A nanobody against a bacterial response regulator

A tryptophan sits in a loop of this bacterial response regulator, amid a site lined with aromatic rings, exposed backbone and acidic side chains. The binder is a nanobody with three binding loops, CDR1 to CDR3. All structures and outcomes here are computed, and none has been checked by experiment.

Target: MANLLVIDDEESIRFSFSKFLTAEGHKVLTAKDYREALTRMDEAEFELILADIFLGDGWGIDILREVMRRNLKTRVIIMTAYPSAETLQDSFRMHAVDYLVKPLKQDGLIHSVNKALQI

Starting nanobody: QVQLQESGGGLVQAGGSLRLSCAVSGSTVTIYMMGWYRQAPGKQREFVASIIIFGKTFYRDSVKGRFTISRDNAKNTVYLQMNSLKPEDTAVYYCNAKTSSGSGGGEPYDYWGQGTQVTVSS

Predicted complex (target, then binder):
């Protein structure tokens, strides 16, 4: 069981990922954008954050920077529908533990989360 | 070095329109996201709108339907068309660009313009 945060602007993604990960025994909170994610991070600690790379008022790299700035042990998975070599490299340079391409199937999401939590 | 130059601010009556422009120069790195933020006196800077290189747009709820962000990729310029302006839209508007880190691994991922004043009178 882990405390997870899912950050994505699409309600369908927040709902489905929350459902899948709660069924695996995790406690899942969601945020629709960068500002709401910061509010969640102020209020709770998370073992893992899954962040869409494009959040409107920020991007997933800003979440990575915030974890570093706060000196947190939180692991971050970056997810995106718009993969590129540059954003992949930037994500890992900023210490993302994984970089996932949407859409994700339930099994793939669960596998990636389990792998990230073992790190 | 990425440089952002804003224009198009000014004084306008409530219900009126303004179009802000933000021109980007000096970039050799990919700009993935450009947007507009605003700050009224005594308040925190707040998100207004953004557009990613692939065309998807995002808006603060209070401006949806009134503001339209667009990008001219050939000119590396982003626009904010502001219609049906309200006194609460009064603020300094800042352009923002989020870029790749480039080969040197250097900061910043964020570049900001100098700001342009928008004043909406009753």
């Amino acid at each position: 069981m882990a405390n997870l945060l899912v950050i994505d602007d699409e309600e369908s993604i927040r709902f489905s990922f929350s459902k899948f990960l709660t069924a695996e025994g995790h406690k899942v909170l969601t945020a629709k954008d960068y500002r709401e994610a910061l509010t969640r991070m102020d209020e709770a600690e998370f073992e893992l954050i899954l962040a869409d790379i494009f959040l409107g008022d920020g991007w997933g790299i800003d979440i990575l920077r915030e974890v570093m700035r706060r000196n947190l042990k939180t692991r971050v998975i970056i997810m995106t529908a718009y993969p590129s070599a540059e954003t992949l490299q930037d994500s890992f340079r900023m210490h993302a533990v994984d970089y996932l391409v949407k859409p994700l199937k339930q099994d793939g999401l669960i596998h990636s989360v389990n792998k990230a939590l073992q790190i | 070095q990425v440089q952002l130059q804003e224009s198009g601010g000014g004084l306008v009556q409530a219900g009126g329109s303004l179009r802000l422009s933000c021109a980007v120069s000096g970039s050799t790195v990919t700009i993935y996201m450009m947007g507009w933020y605003r700050q009224a006196p005594g308040k925190q800077r707040e998100f207004v709108a953004s557009i990613i290189i692939f065309g998807k747009t995002f808006y603060r709820d209070s401006v949806k339907g009134r503001f339209t962000i667009s990008r001219d990729n050939a000119k590396n310029t982003v626009y904010l068309q502001m219609n049906s302006l309200k006194p609460e839209d009064t603020a300094v508007y800042y352009c923002n660009a989020k870029t790749s880190s480039g080969s040197g691994g250097g900061e910043p991922y964020d570049y900001w313009g100098q700001g342009t004043q928008v004043t909406v009178s009753s």

Residues are numbered sequentially along each chain, not by an antibody scheme. Each candidate makes one swap in the running best and is compared with it.

1. In CDR1, Y32 lies against target F54, W59, E86 and T87 and hydrogen-bonds to S84 and E86. Is Y32R likely to enhance affinity, reduce it or be neutral? It is predicted to reduce it sharply, and is dropped. No reliable pose emerges, so there are no contacts to read. A long, positive side chain may fit this partly aromatic spot poorly.

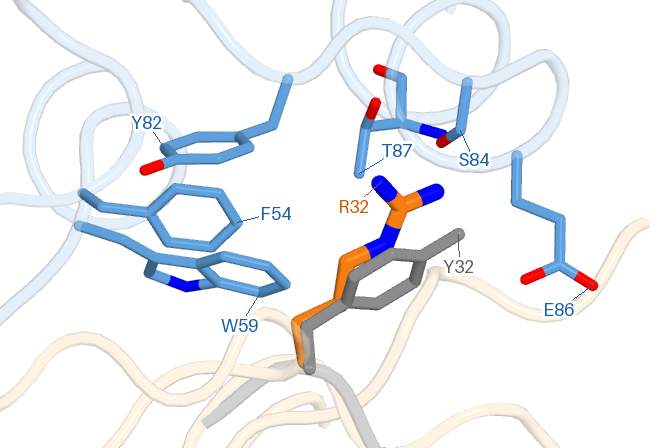
Y32R laid onto the starting pose near target F54, W59 and E86, with the old side chain gray, the new one orange and target residues blue. Each close-up shows one of several predicted models, with close polar atoms joined by dashes; the description keeps to bonds found in a majority of the models.

2. In CDR2, F58 rests on target D9, L55 and G56. Does F58N raise, lower or preserve binding? It lowers predicted binding, and F58 stays. Asparagine reaches only G56, probably being too small to cover the loop as the ring does.

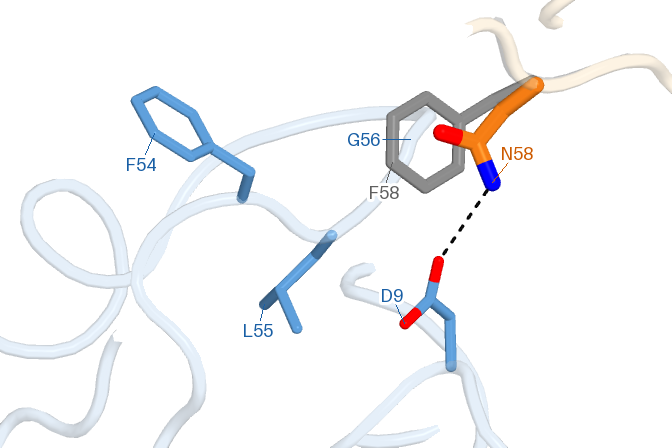
F58N beside target D9, L55 and G56.

3. How does F58I look, replacing that same ring over target D9, L55 and G56? Very poor: predicted binding deteriorates greatly, and the swap is discarded. The model finds no convincing pose. Hydrophobicity alone seems insufficient, and a branched side chain may lie less well on the loop than a flat one.

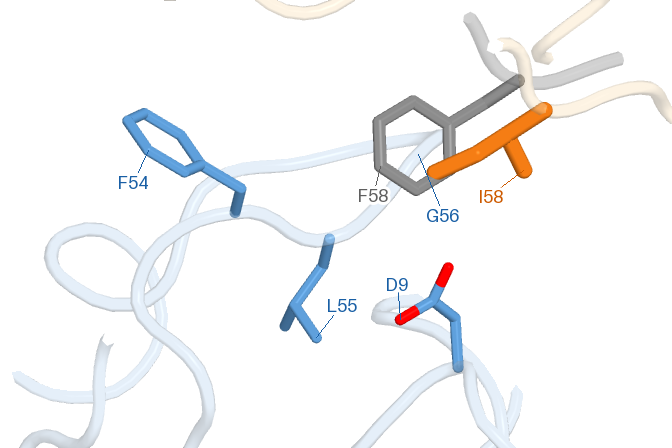
F58I near target D9, F54, L55 and G56.

4. In CDR3, S101 hydrogen-bonds to target D90 through both side chain and backbone. Would you class S101G as enhancing, reducing or neutral? Affinity-enhancing in the prediction, so it becomes the running best. The backbone bond survives, binder F54 gains contact with target F54, and binder Y32 loses contact with target W59. Glycine's flexibility may let the loop settle more comfortably.

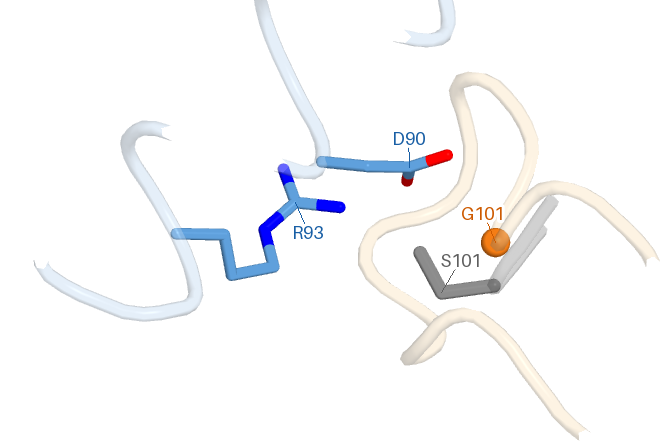
S101G with target D90 and R93.

5. Binder F58 now covers target D9, F54, L55 and G56. Does F58Y strengthen, weaken or maintain binding? It strengthens modelled binding and is carried forward. Tyrosine gives up D9, keeps the other contacts and hydrogen-bonds to the backbone of target F54. Binder S100 and G102 also gain hydrogen bonds to target D90 and R93, respectively. Keeping the flat ring while adding a hydroxyl plausibly suits this exposed backbone.

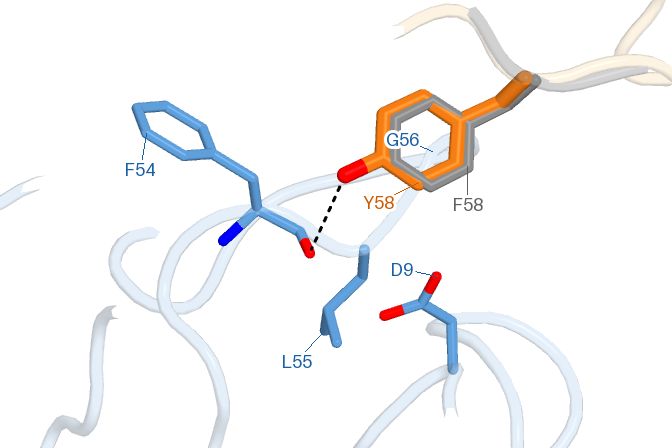
F58Y over target F54, L55 and G56.

6. Binder F54, in CDR2, touches target F54 and Y82. What is the outlook for F54Q? Promising: predicted binding improves, and the swap joins the running best. Glutamine keeps only the Y82 contact. Binder Y32 trades its hydrogen bonds for new ones to target D90 and the backbone of E86 and T87, while binder K98 loses its salt bridge to target D62. These mixed changes do not clearly explain the gain.

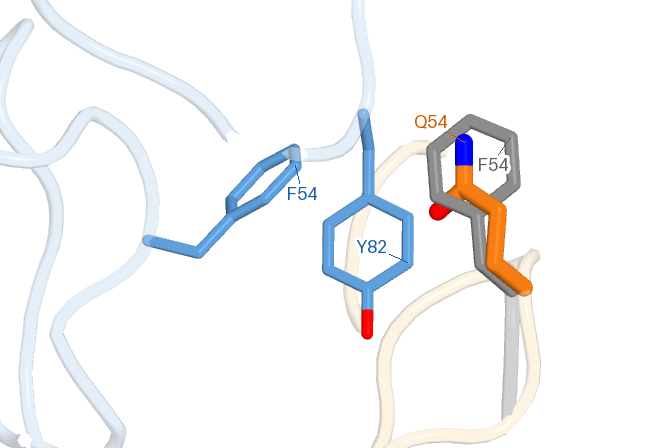
Binder swap F54Q next to target F54 and Y82.

7. Binder Y32 now contacts target F54, W59, E86, T87 and D90, hydrogen-bonding to the last three. Is Y32Q enhancing, reducing or neutral? Its predicted effect is neutral, so tyrosine stays. Glutamine touches F54, W59 and T87 without those bonds, suggesting they are dispensable. Binder K98 regains its salt bridge to target D62, while binder E107 loses one to target R65.

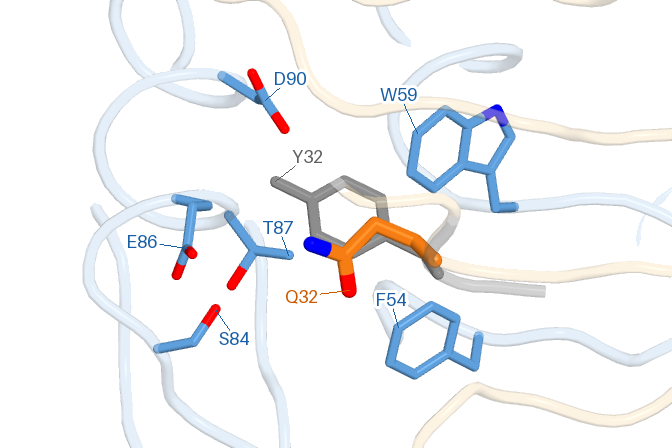
Y32Q among target F54, W59, E86, T87 and D90.

8. Does Y32E, replacing the same tyrosine and its bonds to target E86, T87 and D90, raise, lower or preserve binding? It preserves predicted binding, and the running best stands. Glutamate still touches target F54, W59 and T87, but brings negative charge near E86 and D90. The salt bridges switch as with glutamine. The retained packing may matter more than the repulsion.

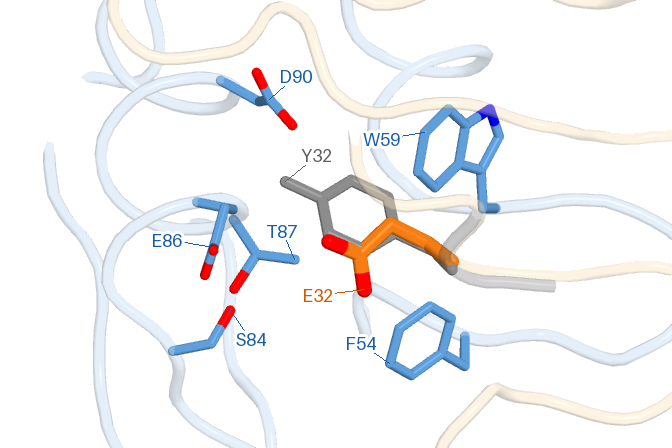
Y32E among target F54, W59, E86, T87 and D90.

9. In CDR1, T30 hydrogen-bonds to target E86. How does T30E look? Unremarkable: computed binding is about the same, and T30 remains. The bond gives way to two neighbouring negative charges, while binder M33 gains contact with target F54. Water may screen the charges here.

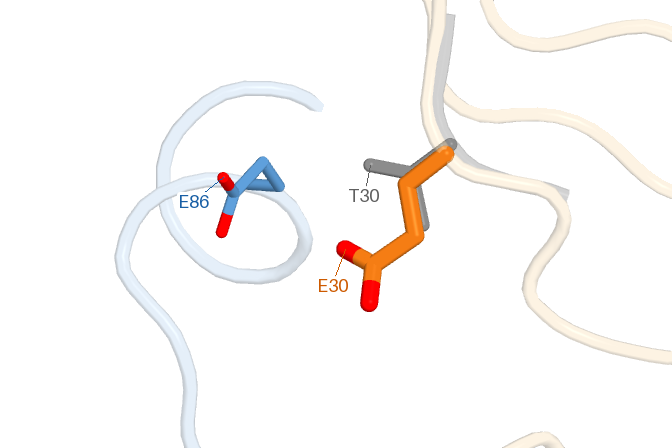
T30E beside target E86.

10. In CDR3, T99 only grazes target W59. Which category fits T99I: enhancing, reducing or neutral? Neutral, the model predicts, and it is not adopted. Isoleucine makes equally little contact, so its extra hydrophobic surface probably goes unused. Binder K56 loses its contact with target Y82.

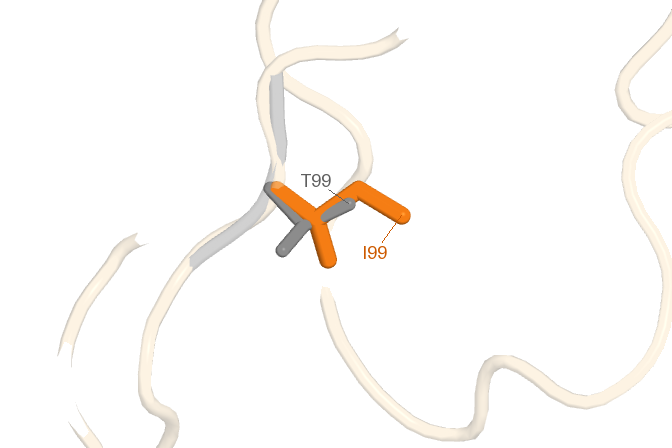
T99I, with no target residue close enough to draw.

11. Y32R returns on the current running best, where tyrosine spans target F54, W59, E86, T87 and D90. Does it raise, lower or preserve binding here? It lowers predicted binding and is set aside. Arginine keeps all but the D90 contact and forms a salt bridge with E86. Elsewhere the salt bridges switch as with glutamine and glutamate, so the contacts do not explain the loss. Its length or positive charge may be the difficulty.

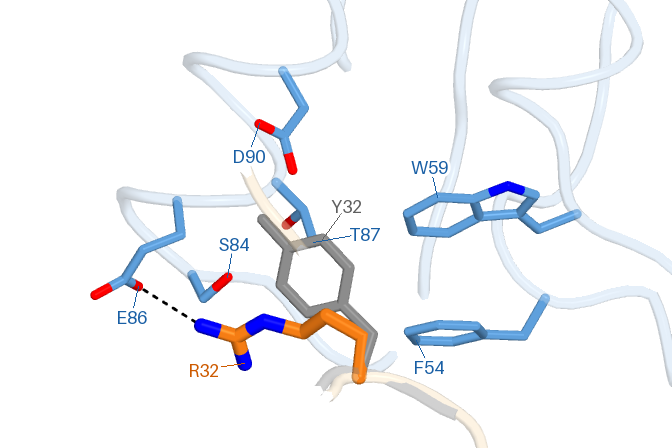
Y32R among target F54, W59, E86, T87 and D90.

12. What about Y32L, in place of the ring that touches target F54 and W59 and bonds to E86, T87 and D90? Predicted binding is essentially unchanged, and tyrosine is kept. Leucine touches only target F54 and T87, while binder M33 and S100 gain contacts with target F54 and E86, respectively. Modest packing seems enough at this position.

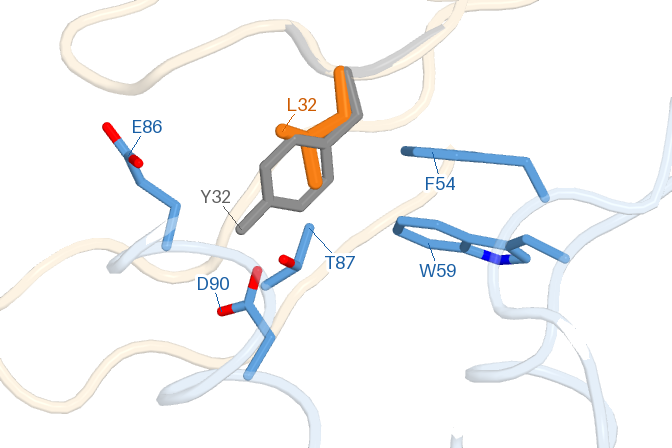
Y32L near target F54, W59 and T87.

13. In CDR2, K56 forms a salt bridge with target D9 and leans on Y82. Is K56F enhancing, reducing or neutral? Strongly affinity-reducing in the model, so lysine stays. The ring touches Y82, but the salt bridge disappears and the pose shifts. Binder I52 loses its contact with target Y82, and binder Y32 loses its bonds to the target backbone. Either lost charge or added bulk could be responsible.

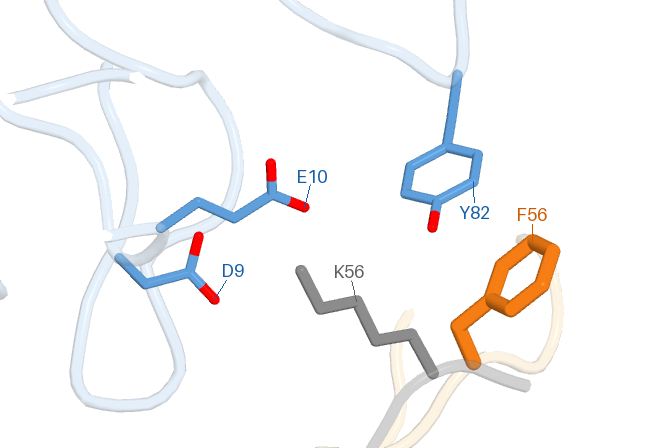
K56F near target D9, E10 and Y82.

14. Does K56M, replacing that same partner of target D9 and Y82, raise, lower or preserve binding? It greatly lowers predicted binding and is not kept. Methionine scarcely reaches either residue, and binder S100 and E107 lose their links to target D90 and R65. Since methionine resembles lysine in shape, the missing positive charge is the likeliest cause for both swaps.

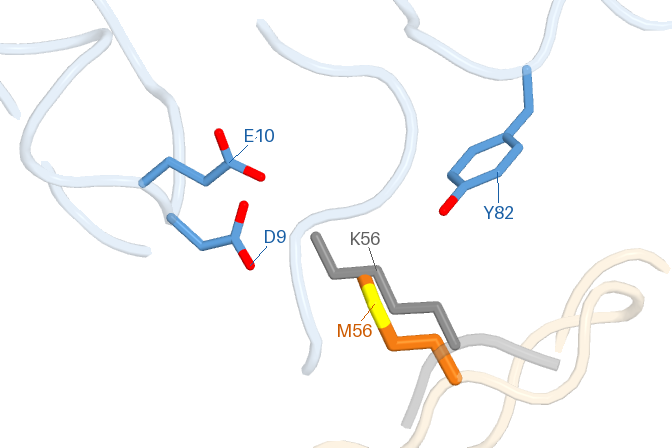
K56M near target D9, E10 and Y82.

15. In CDR3, the backbone of G102 hydrogen-bonds to target R93. How does G102T look? Much the same in predicted binding, so glycine remains. The bond persists, as might be expected when it needs no side chain. Binder T30 and Y58 gain contacts with target E86 and D9, respectively, and binder S100 loses its bond to target D90.

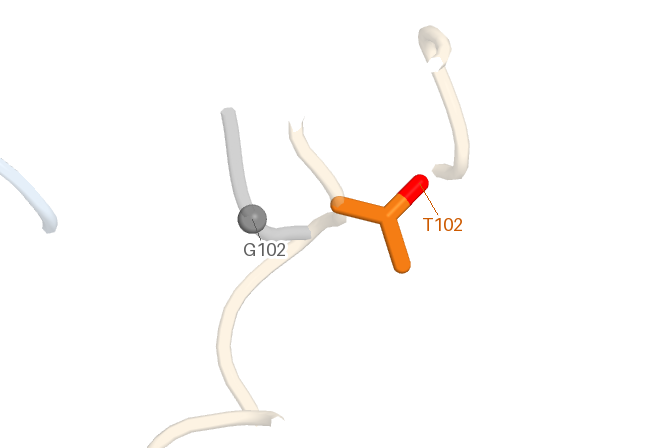
G102T, shown without target residues because none is close enough.

The best design overall is S101G+F58Y+F54Q. It has a confidently modelled interface and is predicted to bind far better than the start.

Final nanobody: QVQLQESGGGLVQAGGSLRLSCAVSGSTVTIYMMGWYRQAPGKQREFVASIIIQGKTYYRDSVKGRFTISRDNAKNTVYLQMNSLKPEDTAVYYCNAKTSGGSGGGEPYDYWGQGTQVTVSS

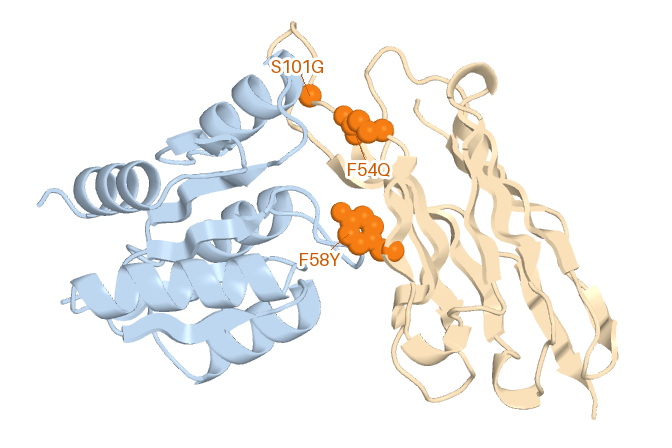
The final complex, with the target pale blue, the binder pale orange and side chains that differ from the start as orange spheres.

The predictions favor two CDR2 anchors: a positive side chain at binder position 56, facing target D9, and an aromatic ring at 58, over target L55 and G56. Tyrosine does best at 58, although its hydrogen bond is absent from the final model. Glutamine is preferred to phenylalanine at binder 54, beside target Y82, and glycine to serine at binder 101, beside target D90.

Binder position 32 makes many contacts yet accepts tyrosine, glutamine, glutamate or leucine, and the swaps at 30, 99 and 102 matter little. Binder Y37, F47 and S50 against target G56 and D57, and binder K98 and P108 against target W59, also form part of the modelled interface but are untested. The predictions argue against arginine at binder 32, asparagine or isoleucine at 58, and uncharged hydrophobic replacements for K56.